Client: The target is the ATP-dependent Clp protease adaptor protein ClpS from Kutzneria: MKQWQVVVHDDAVNFYAVVVDVLNRVGGLSYDNAIEAAKRIQETGMVAISSTSQHAAELTAVRLRGYGLDATIAWSKS

The starting antibody Fv is: VH: EVQLVESGGGLVQPGGSLRLSCAASGFTVRNSMIHWVRQAPGKGLEWVASIHEDWDIISYADSVKGRFTISADTSKNTAYLQMNSLRAEDTAVYYCARERSRAFDYWGQGTLVTVSS VL: DIQMTQSPSSLSASVGDRVTITCRASQSIDKALAWYQQKPGKAPKLLIYSASILQSGVPSRFSGSRSGTDFTLTISSLQPEDFATYYCQQSGQTSWTFGQGTKVEIK

Backbone model:
Amino acid sequence: MKQWQVVVHDDAVNFYAVVVDVLNRVGGLSYDNAIEAAKRIQETGMVAISSTSQHAAELTAVRLRGYGLDATIAWSKS
Amino acid sequence: EVQLVESGGGLVQPGGSLRLSCAASGFTVRNSMIHWVRQAPGKGLEWVASIHEDWDIISYADSVKGRFTISADTSKNTAYLQMNSLRAEDTAVYYCARERSRAFDYWGQGTLVTVSS
Amino acid sequence: DIQMTQSPSSLSASVGDRVTITCRASQSIDKALAWYQQKPGKAPKLLIYSASILQSGVPSRFSGSRSGTDFTLTISSLQPEDFATYYCQQSGQTSWTFGQGTKVEIK
Repeated sequence: MKQWQVVVHDDAVNFYAVVVDVLNRVGGLSYDNAIEAAKRIQETGMVAISSTSQHAAELTAVRLRGYGLDATIAWSKS
Repeated sequence: EVQLVESGGGLVQPGGSLRLSCAASGFTVRNSMIHWVRQAPGKGLEWVASIHEDWDIISYADSVKGRFTISADTSKNTAYLQMNSLRAEDTAVYYCARERSRAFDYWGQGTLVTVSS
Repeated sequence: DIQMTQSPSSLSASVGDRVTITCRASQSIDKALAWYQQKPGKAPKLLIYSASILQSGVPSRFSGSRSGTDFTLTISSLQPEDFATYYCQQSGQTSWTFGQGTKVEIK
């Protein structure tokens, strides 16, 4: 499935619990999904969160960056 | 023990084709962002292409779009760069590199591609 | 496209000198900047990521700083093994751009 993604990268600043909280409150993930996403960041250096459009992905990335996370967007075929 | 090993470089005529391989160990290619970066003799570094296989996120430098294709084979833990319609200006050492924290933390030792008549 | 302007293109220095290399981004890249060291015939080696964070195993004489779109790599006391070419690199979303390089030579 082709989708815009919000890509959240590992950083040297935010503790695991902060990453979970921001992904839950701002990233639109359930608490359990935010935990899994934060684990993925620790293990592989990044995680992708699907978005409905380029505009929605950009808005989410800007909001995540405002809370101190390193977020970018990408176009994915899956 | 993260390691990347490039192979497949060689001498090729203009207009020819070549396929480079980047065999990885100590980490999984399918869930990593892998890049190709080249360096012409005596020149600086130039990013070429990147792939994240699991998310099918692929990017190319303008200088290679339409001619080069990056791919991965998850069963072999290997990324590839298929280079078509080669030109003299593609002559370079080609490195593959892994991205972590928005930087390239591990690089292979490179493989030389020479495009010459 | 984001251009990275790196200066100087080369410099000569003695062991023990303080060396400073700069990169300027053509637009804001926040902290998405890395520094690499490359010795002749070798692959680049990551020194600094996120503008100022030292990569594991890199000596503490290396440091990075940021002021707006200006980024600086500093070697506080140059050692014989530090004679090399240094590159900055910005990380984009669909492209990655390196500075032109700075060759650090023995005076």

Consultant: Every structure here, and every gain, loss or tie, is a computational estimate rather than a measurement.

Client: Numbering each chain sequentially, what does heavy-chain M to E at position 33 do?

Consultant: It is predicted to diminish binding sharply. M33, in CDR-H1, rests against the target's M46, whereas the glutamate candidate has no reliable pose. A charge probably suits that greasy neighbor poorly.

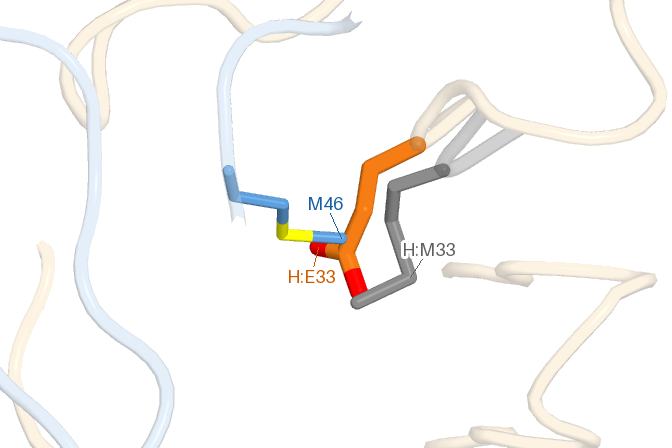
Heavy-chain M to E at position 33 beside target M46, with the old side chain gray, the new one orange and target residues blue. Throughout, dashed lines are the polar contacts of just the one model drawn; the text goes by what most predictions agree on, which may be fewer bonds.

Client: And heavy-chain R to Y at position 100?

Consultant: That is computed to be highly unfavorable. This CDR-H3 arginine lies against target T44 and hydrogen-bonds to its backbone. With tyrosine, the complex is uncertain; a rigid ring may be unable to follow arginine's flexible reach.

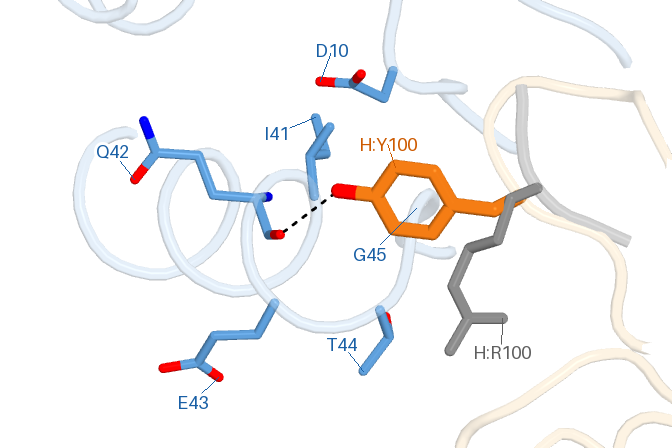
Heavy-chain R to Y at position 100, with target D10, E43, T44 and G45.

Client: What about heavy-chain M to Y at position 33?

Consultant: The change is computed to be unfavorable, though less so than glutamate. Tyrosine still meets target M46, so the contacts don't explain the loss. Methionine may simply mold to that surface better.

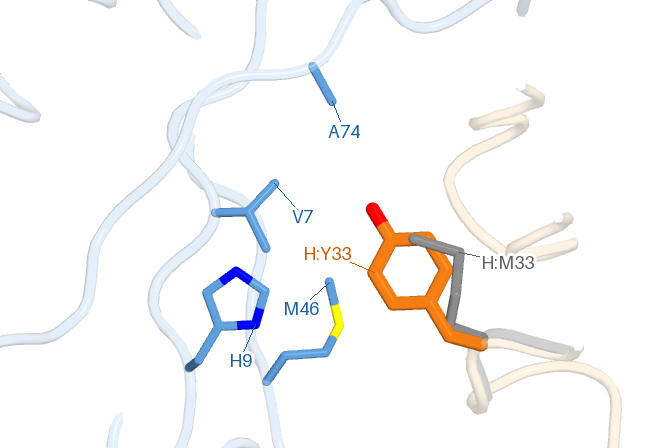
Heavy-chain M to Y at position 33, with target V7, H9, M46 and A74.

Client: How does heavy-chain R to E at position 100 fare?

Consultant: It is predicted to diminish binding greatly, and no dependable pose emerges. Glutamate is shorter, reverses the charge and cannot donate arginine's hydrogen bond to the target's T44 backbone, any of which could matter.

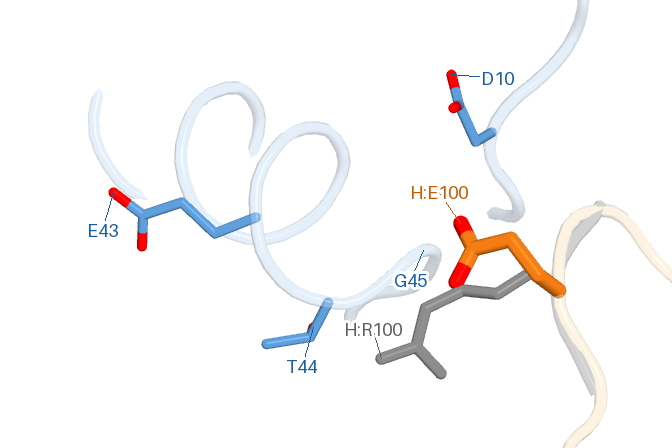
Heavy-chain R to E at position 100, overlaid on the incumbent's pose, with target D10, E43, T44 and G45.

Client: Suppose we change heavy-chain E to K at position 99.

Consultant: The result is computed to be strongly unfavorable. E99, in CDR-H3, only grazes target H9 and M46, and the lysine candidate cannot be placed with confidence. Such light contacts explain little, though a longer, positive side chain might disturb the loop.

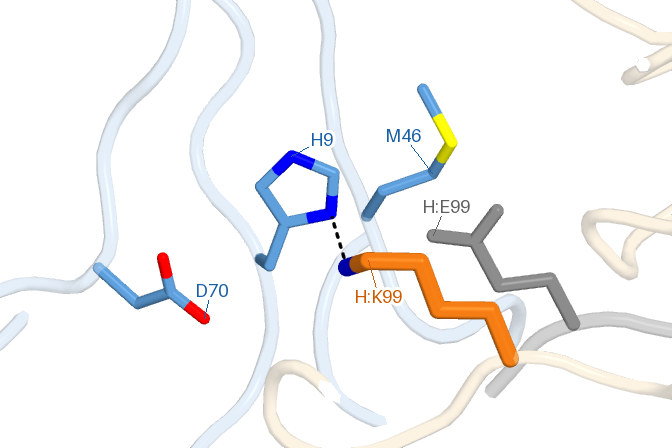
Heavy-chain E to K at position 99, with target H9, M46 and D70.

Client: What happens with heavy-chain R to L at position 102?

Consultant: This is predicted to diminish binding severely. R102, also in CDR-H3, leans on target H9 and D70 and forms a salt bridge with the latter. Leucine has no charge to offer, which plausibly explains why its pose is unresolved.

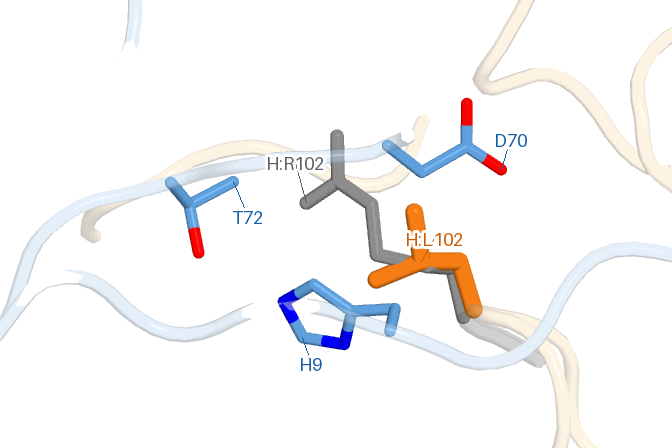
Heavy-chain R to L at position 102, with target H9, D70 and T72.

Client: Take heavy-chain D to Y at position 56 and R to N at position 102, with light-chain Q to V at position 93.

Consultant: Together they are computed to be very unfavorable, leaving no trustworthy pose. In the incumbent, heavy-chain D56 in CDR-H2 touches target K77 and S78, bonding backbone to backbone with K77. Light-chain Q93 in CDR-L3 meets target T72 and hydrogen-bonds to the I73 backbone. Valine's side chain cannot make that bond, nor asparagine the salt bridge to target D70, but the blame cannot be divided.

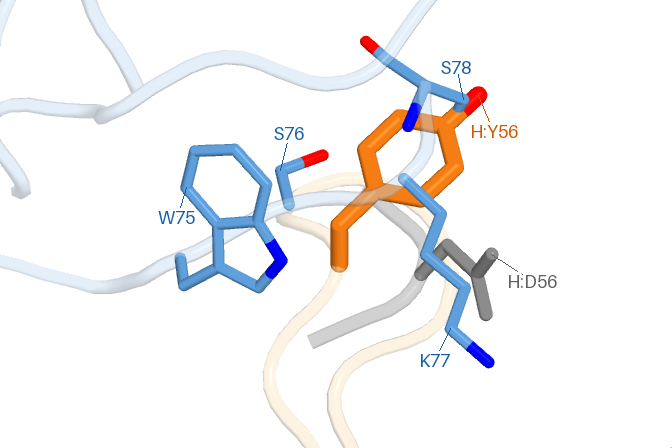
Heavy-chain D to Y at position 56, overlaid on the incumbent's pose, with target W75, S76, K77 and S78.

Client: And heavy-chain D to W at position 56, E to Y at position 99 and R to H at position 102?

Consultant: That combination is predicted to diminish binding drastically, and its placement is uncertain. Rings replace charged residues near target K77, H9 and D70. Histidine, shorter and mostly neutral, is probably a poor partner for D70, although the other changes may contribute.

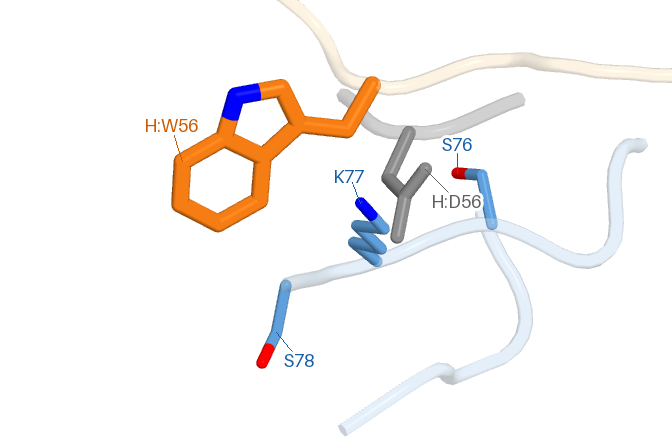
Heavy-chain D to W at position 56, with target S76, K77 and S78.

Client: Consider heavy-chain R to S at position 100 and R to D at position 102, plus light-chain Y to M at position 49.

Consultant: They are computed to be deeply unfavorable, with no credible arrangement on the target. Serine lacks arginine's reach toward target T44, aspartate could repel target D70, and the light-chain framework loses the ring lying against target A12. Any of these might be responsible.

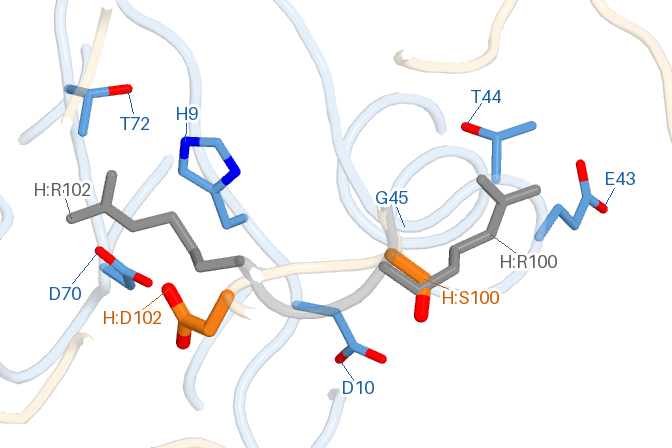
Heavy-chain R to S at position 100 and R to D at position 102, overlaid on the incumbent's pose, with target H9, T44 and D70.

Client: What of heavy-chain E to Q at position 99?

Consultant: It is predicted to boost binding, and this candidate becomes the incumbent. Glutamine merely brushes target H9; the larger differences are in CDR-H2. Heavy-chain W55 gains contact with target V7 and S78 and trades its backbone bond with S76 for the one heavy-chain D56 had with K77. Heavy-chain I57 leaves target A74. Given lysine's result, a neutral residue of glutamate's size may let the loops settle better.

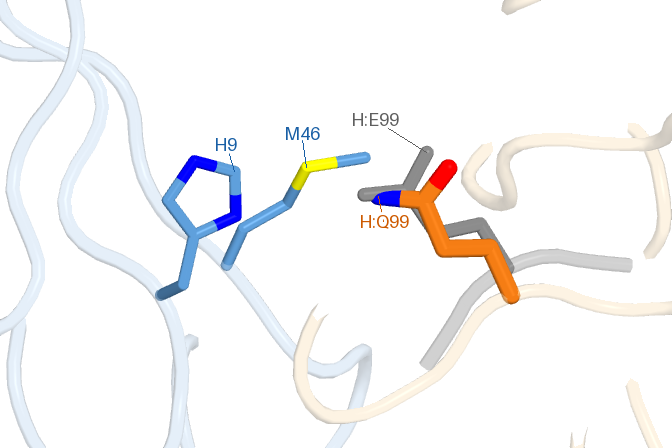
Heavy-chain E to Q at position 99, with target H9 and M46.

Client: On that background, try heavy-chain R to Q at position 100 and R to I at position 102, with light-chain Q to K at position 93.

Consultant: The set is computed to be markedly unfavorable, and the model finds no convincing pose. These positions supply the incumbent's hydrogen bonds to the target's T44 and I73 backbones and its salt bridge to D70. Isoleucine cannot keep that bridge, but its share of the loss is unknown.

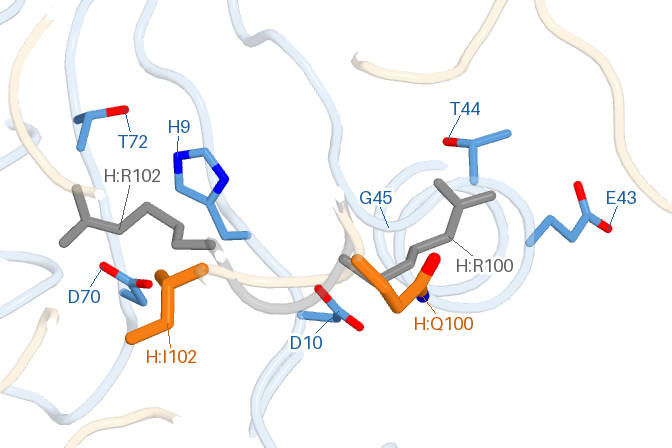
Heavy-chain R to Q at position 100 and R to I at position 102, overlaid on the incumbent's pose, with target H9, T44, D70 and T72.

Client: How about heavy-chain W to Y at position 55?

Consultant: This is computed to be favorable, so Y55 joins Q99 in the incumbent. Tyrosine gives up target V7 but still covers M46, V47, A48 and S78 and keeps the backbone bond with K77. It adds hydrogen bonds to target R40 and the A48 backbone, suggesting that a hydroxyl-tipped ring suits this partly polar patch. Nearby, heavy-chain D54 forms a salt bridge with target R40, heavy-chain H52 meets target M46, and heavy-chain I57 regains target A74.

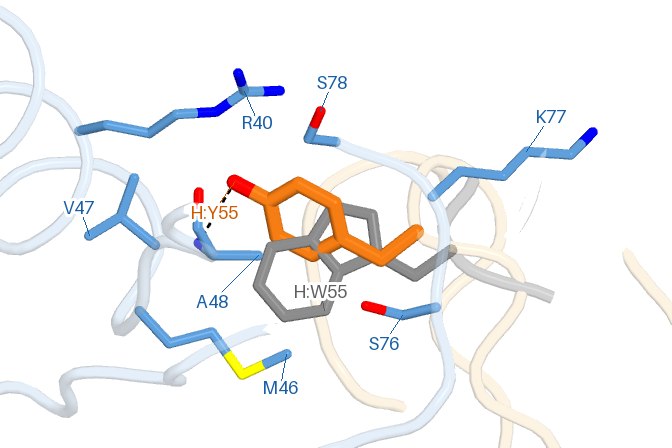
Heavy-chain W to Y at position 55, with target R40, M46, V47, A48 and K77.

Client: What follows from heavy-chain Y to L at position 55, I to L at position 57 and R to N at position 102?

Consultant: They are predicted to diminish binding substantially, and the pose moves. L55 retains target M46, V47 and A48 but none of tyrosine's hydrogen bonds. L57 keeps target A74 while exchanging S76 for Q5, and N102 only skims target T72, without the D70 bridge. Heavy-chain D56 also loses its salt bridge to target K2. New backbone bonds to target W75 and K77 apparently cannot compensate.

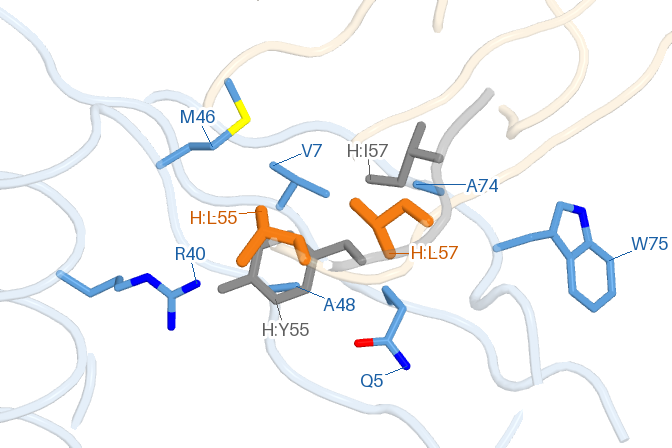
Heavy-chain Y to L at position 55 and I to L at position 57, with target Q5, R40, M46, A48 and A74.

Client: And heavy-chain Y to T at position 55 alone?

Consultant: It is computed to be unfavorable. Threonine touches target A48 and makes a backbone bond with S76, but loses R40, M46 and V47, despite a new bond from heavy-chain N31 to target T44. A hydroxyl seems insufficient without the ring's reach and surface.

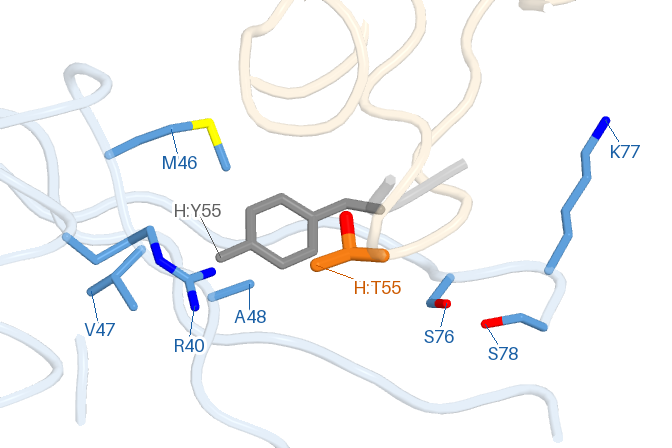
Heavy-chain Y to T at position 55, with target R40, M46, V47, A48 and S76.

Client: What does heavy-chain N to D at position 31 do?

Consultant: It is computed to be essentially neutral, so the incumbent stays. Both residues sit against target T44 from CDR-H1, and the added charge finds no salt-bridge partner.

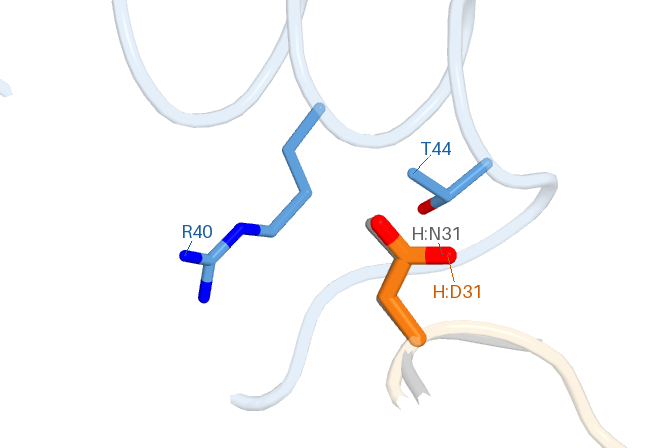
Heavy-chain N to D at position 31, with target R40 and T44.

Client: Take heavy-chain M to Y at position 33, Y to M at position 55 and R to M at position 102.

Consultant: These are predicted to diminish binding heavily, with no secure pose. Tyrosine beside target M46 is already unfavorable alone, and the methionines can reproduce neither the hydrogen bond to target R40 nor the bridge to D70. The costs may add up.

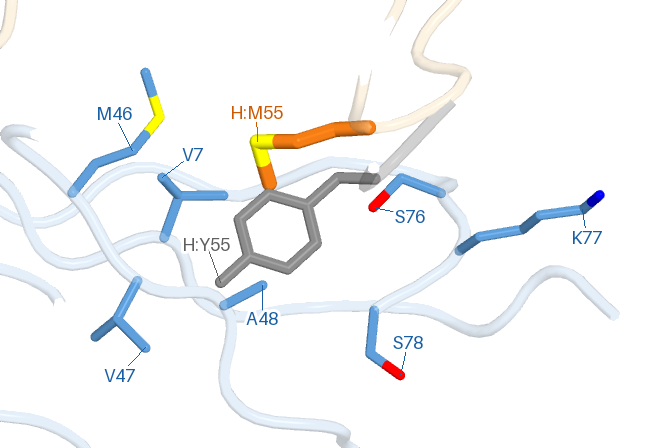
Heavy-chain Y to M at position 55, with target M46, V47, A48 and K77.

Client: What about heavy-chain N to V at position 31, with light-chain A to S at position 32 and Y to L at position 49?

Consultant: This candidate is predicted to boost binding and replaces the incumbent. Heavy-chain V31 still rests on target T44, perhaps suiting its methyl group. Light-chain position 32, in CDR-L1, has no lasting target contact before or after, and light-chain L49 only grazes target A12, which tyrosine lay against. The contacts don't explain the gain, and no single change can take credit.

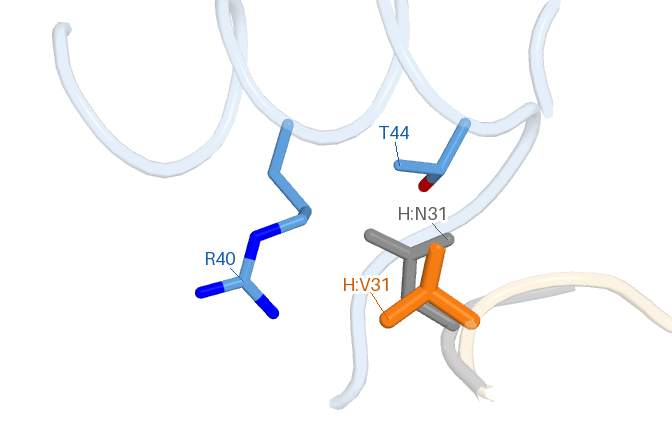
Heavy-chain N to V at position 31, with target R40 and T44.

Client: Which design is best overall?

Consultant: That one, carrying heavy-chain V31, Y55 and Q99 with light-chain S32 and L49. It is computed to be far more favorable than the start, with a confidently modelled interface: VH: EVQLVESGGGLVQPGGSLRLSCAASGFTVRVSMIHWVRQAPGKGLEWVASIHEDYDIISYADSVKGRFTISADTSKNTAYLQMNSLRAEDTAVYYCARQRSRAFDYWGQGTLVTVSS VL: DIQMTQSPSSLSASVGDRVTITCRASQSIDKSLAWYQQKPGKAPKLLILSASILQSGVPSRFSGSRSGTDFTLTISSLQPEDFATYYCQQSGQTSWTFGQGTKVEIK

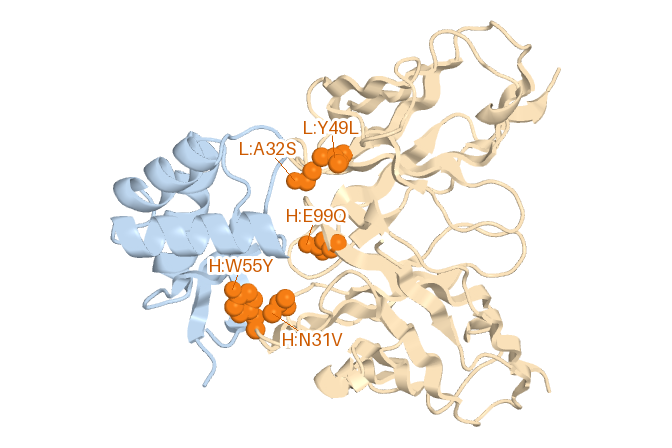
The final complex, with the target pale blue, the binder pale orange and side chains that differ from the start as orange spheres.

Client: So what does this target want from a binder?

Consultant: The predictions favor a heavy-chain tyrosine at 55, covering target M46 to A48 and hydrogen-bonding to R40. They favor heavy-chain arginines at 102, pairing with target D70, and at 100, lying along target T44 and G45. Flexible, nonpolar heavy-chain M33 suits target M46, and neutral glutamine is preferred at heavy-chain 99, while heavy-chain 31 is more tolerant.

The final model also pairs heavy-chain D56 with target K2, hydrogen-bonds heavy-chain S101 to target D10 and light-chain Q93 to the target's I73 backbone, though none of these is tested alone. On the heavy chain, the predictions argue against replacing either arginine, putting glutamate or tyrosine at 33, lysine at 99, or a small residue like threonine at 55.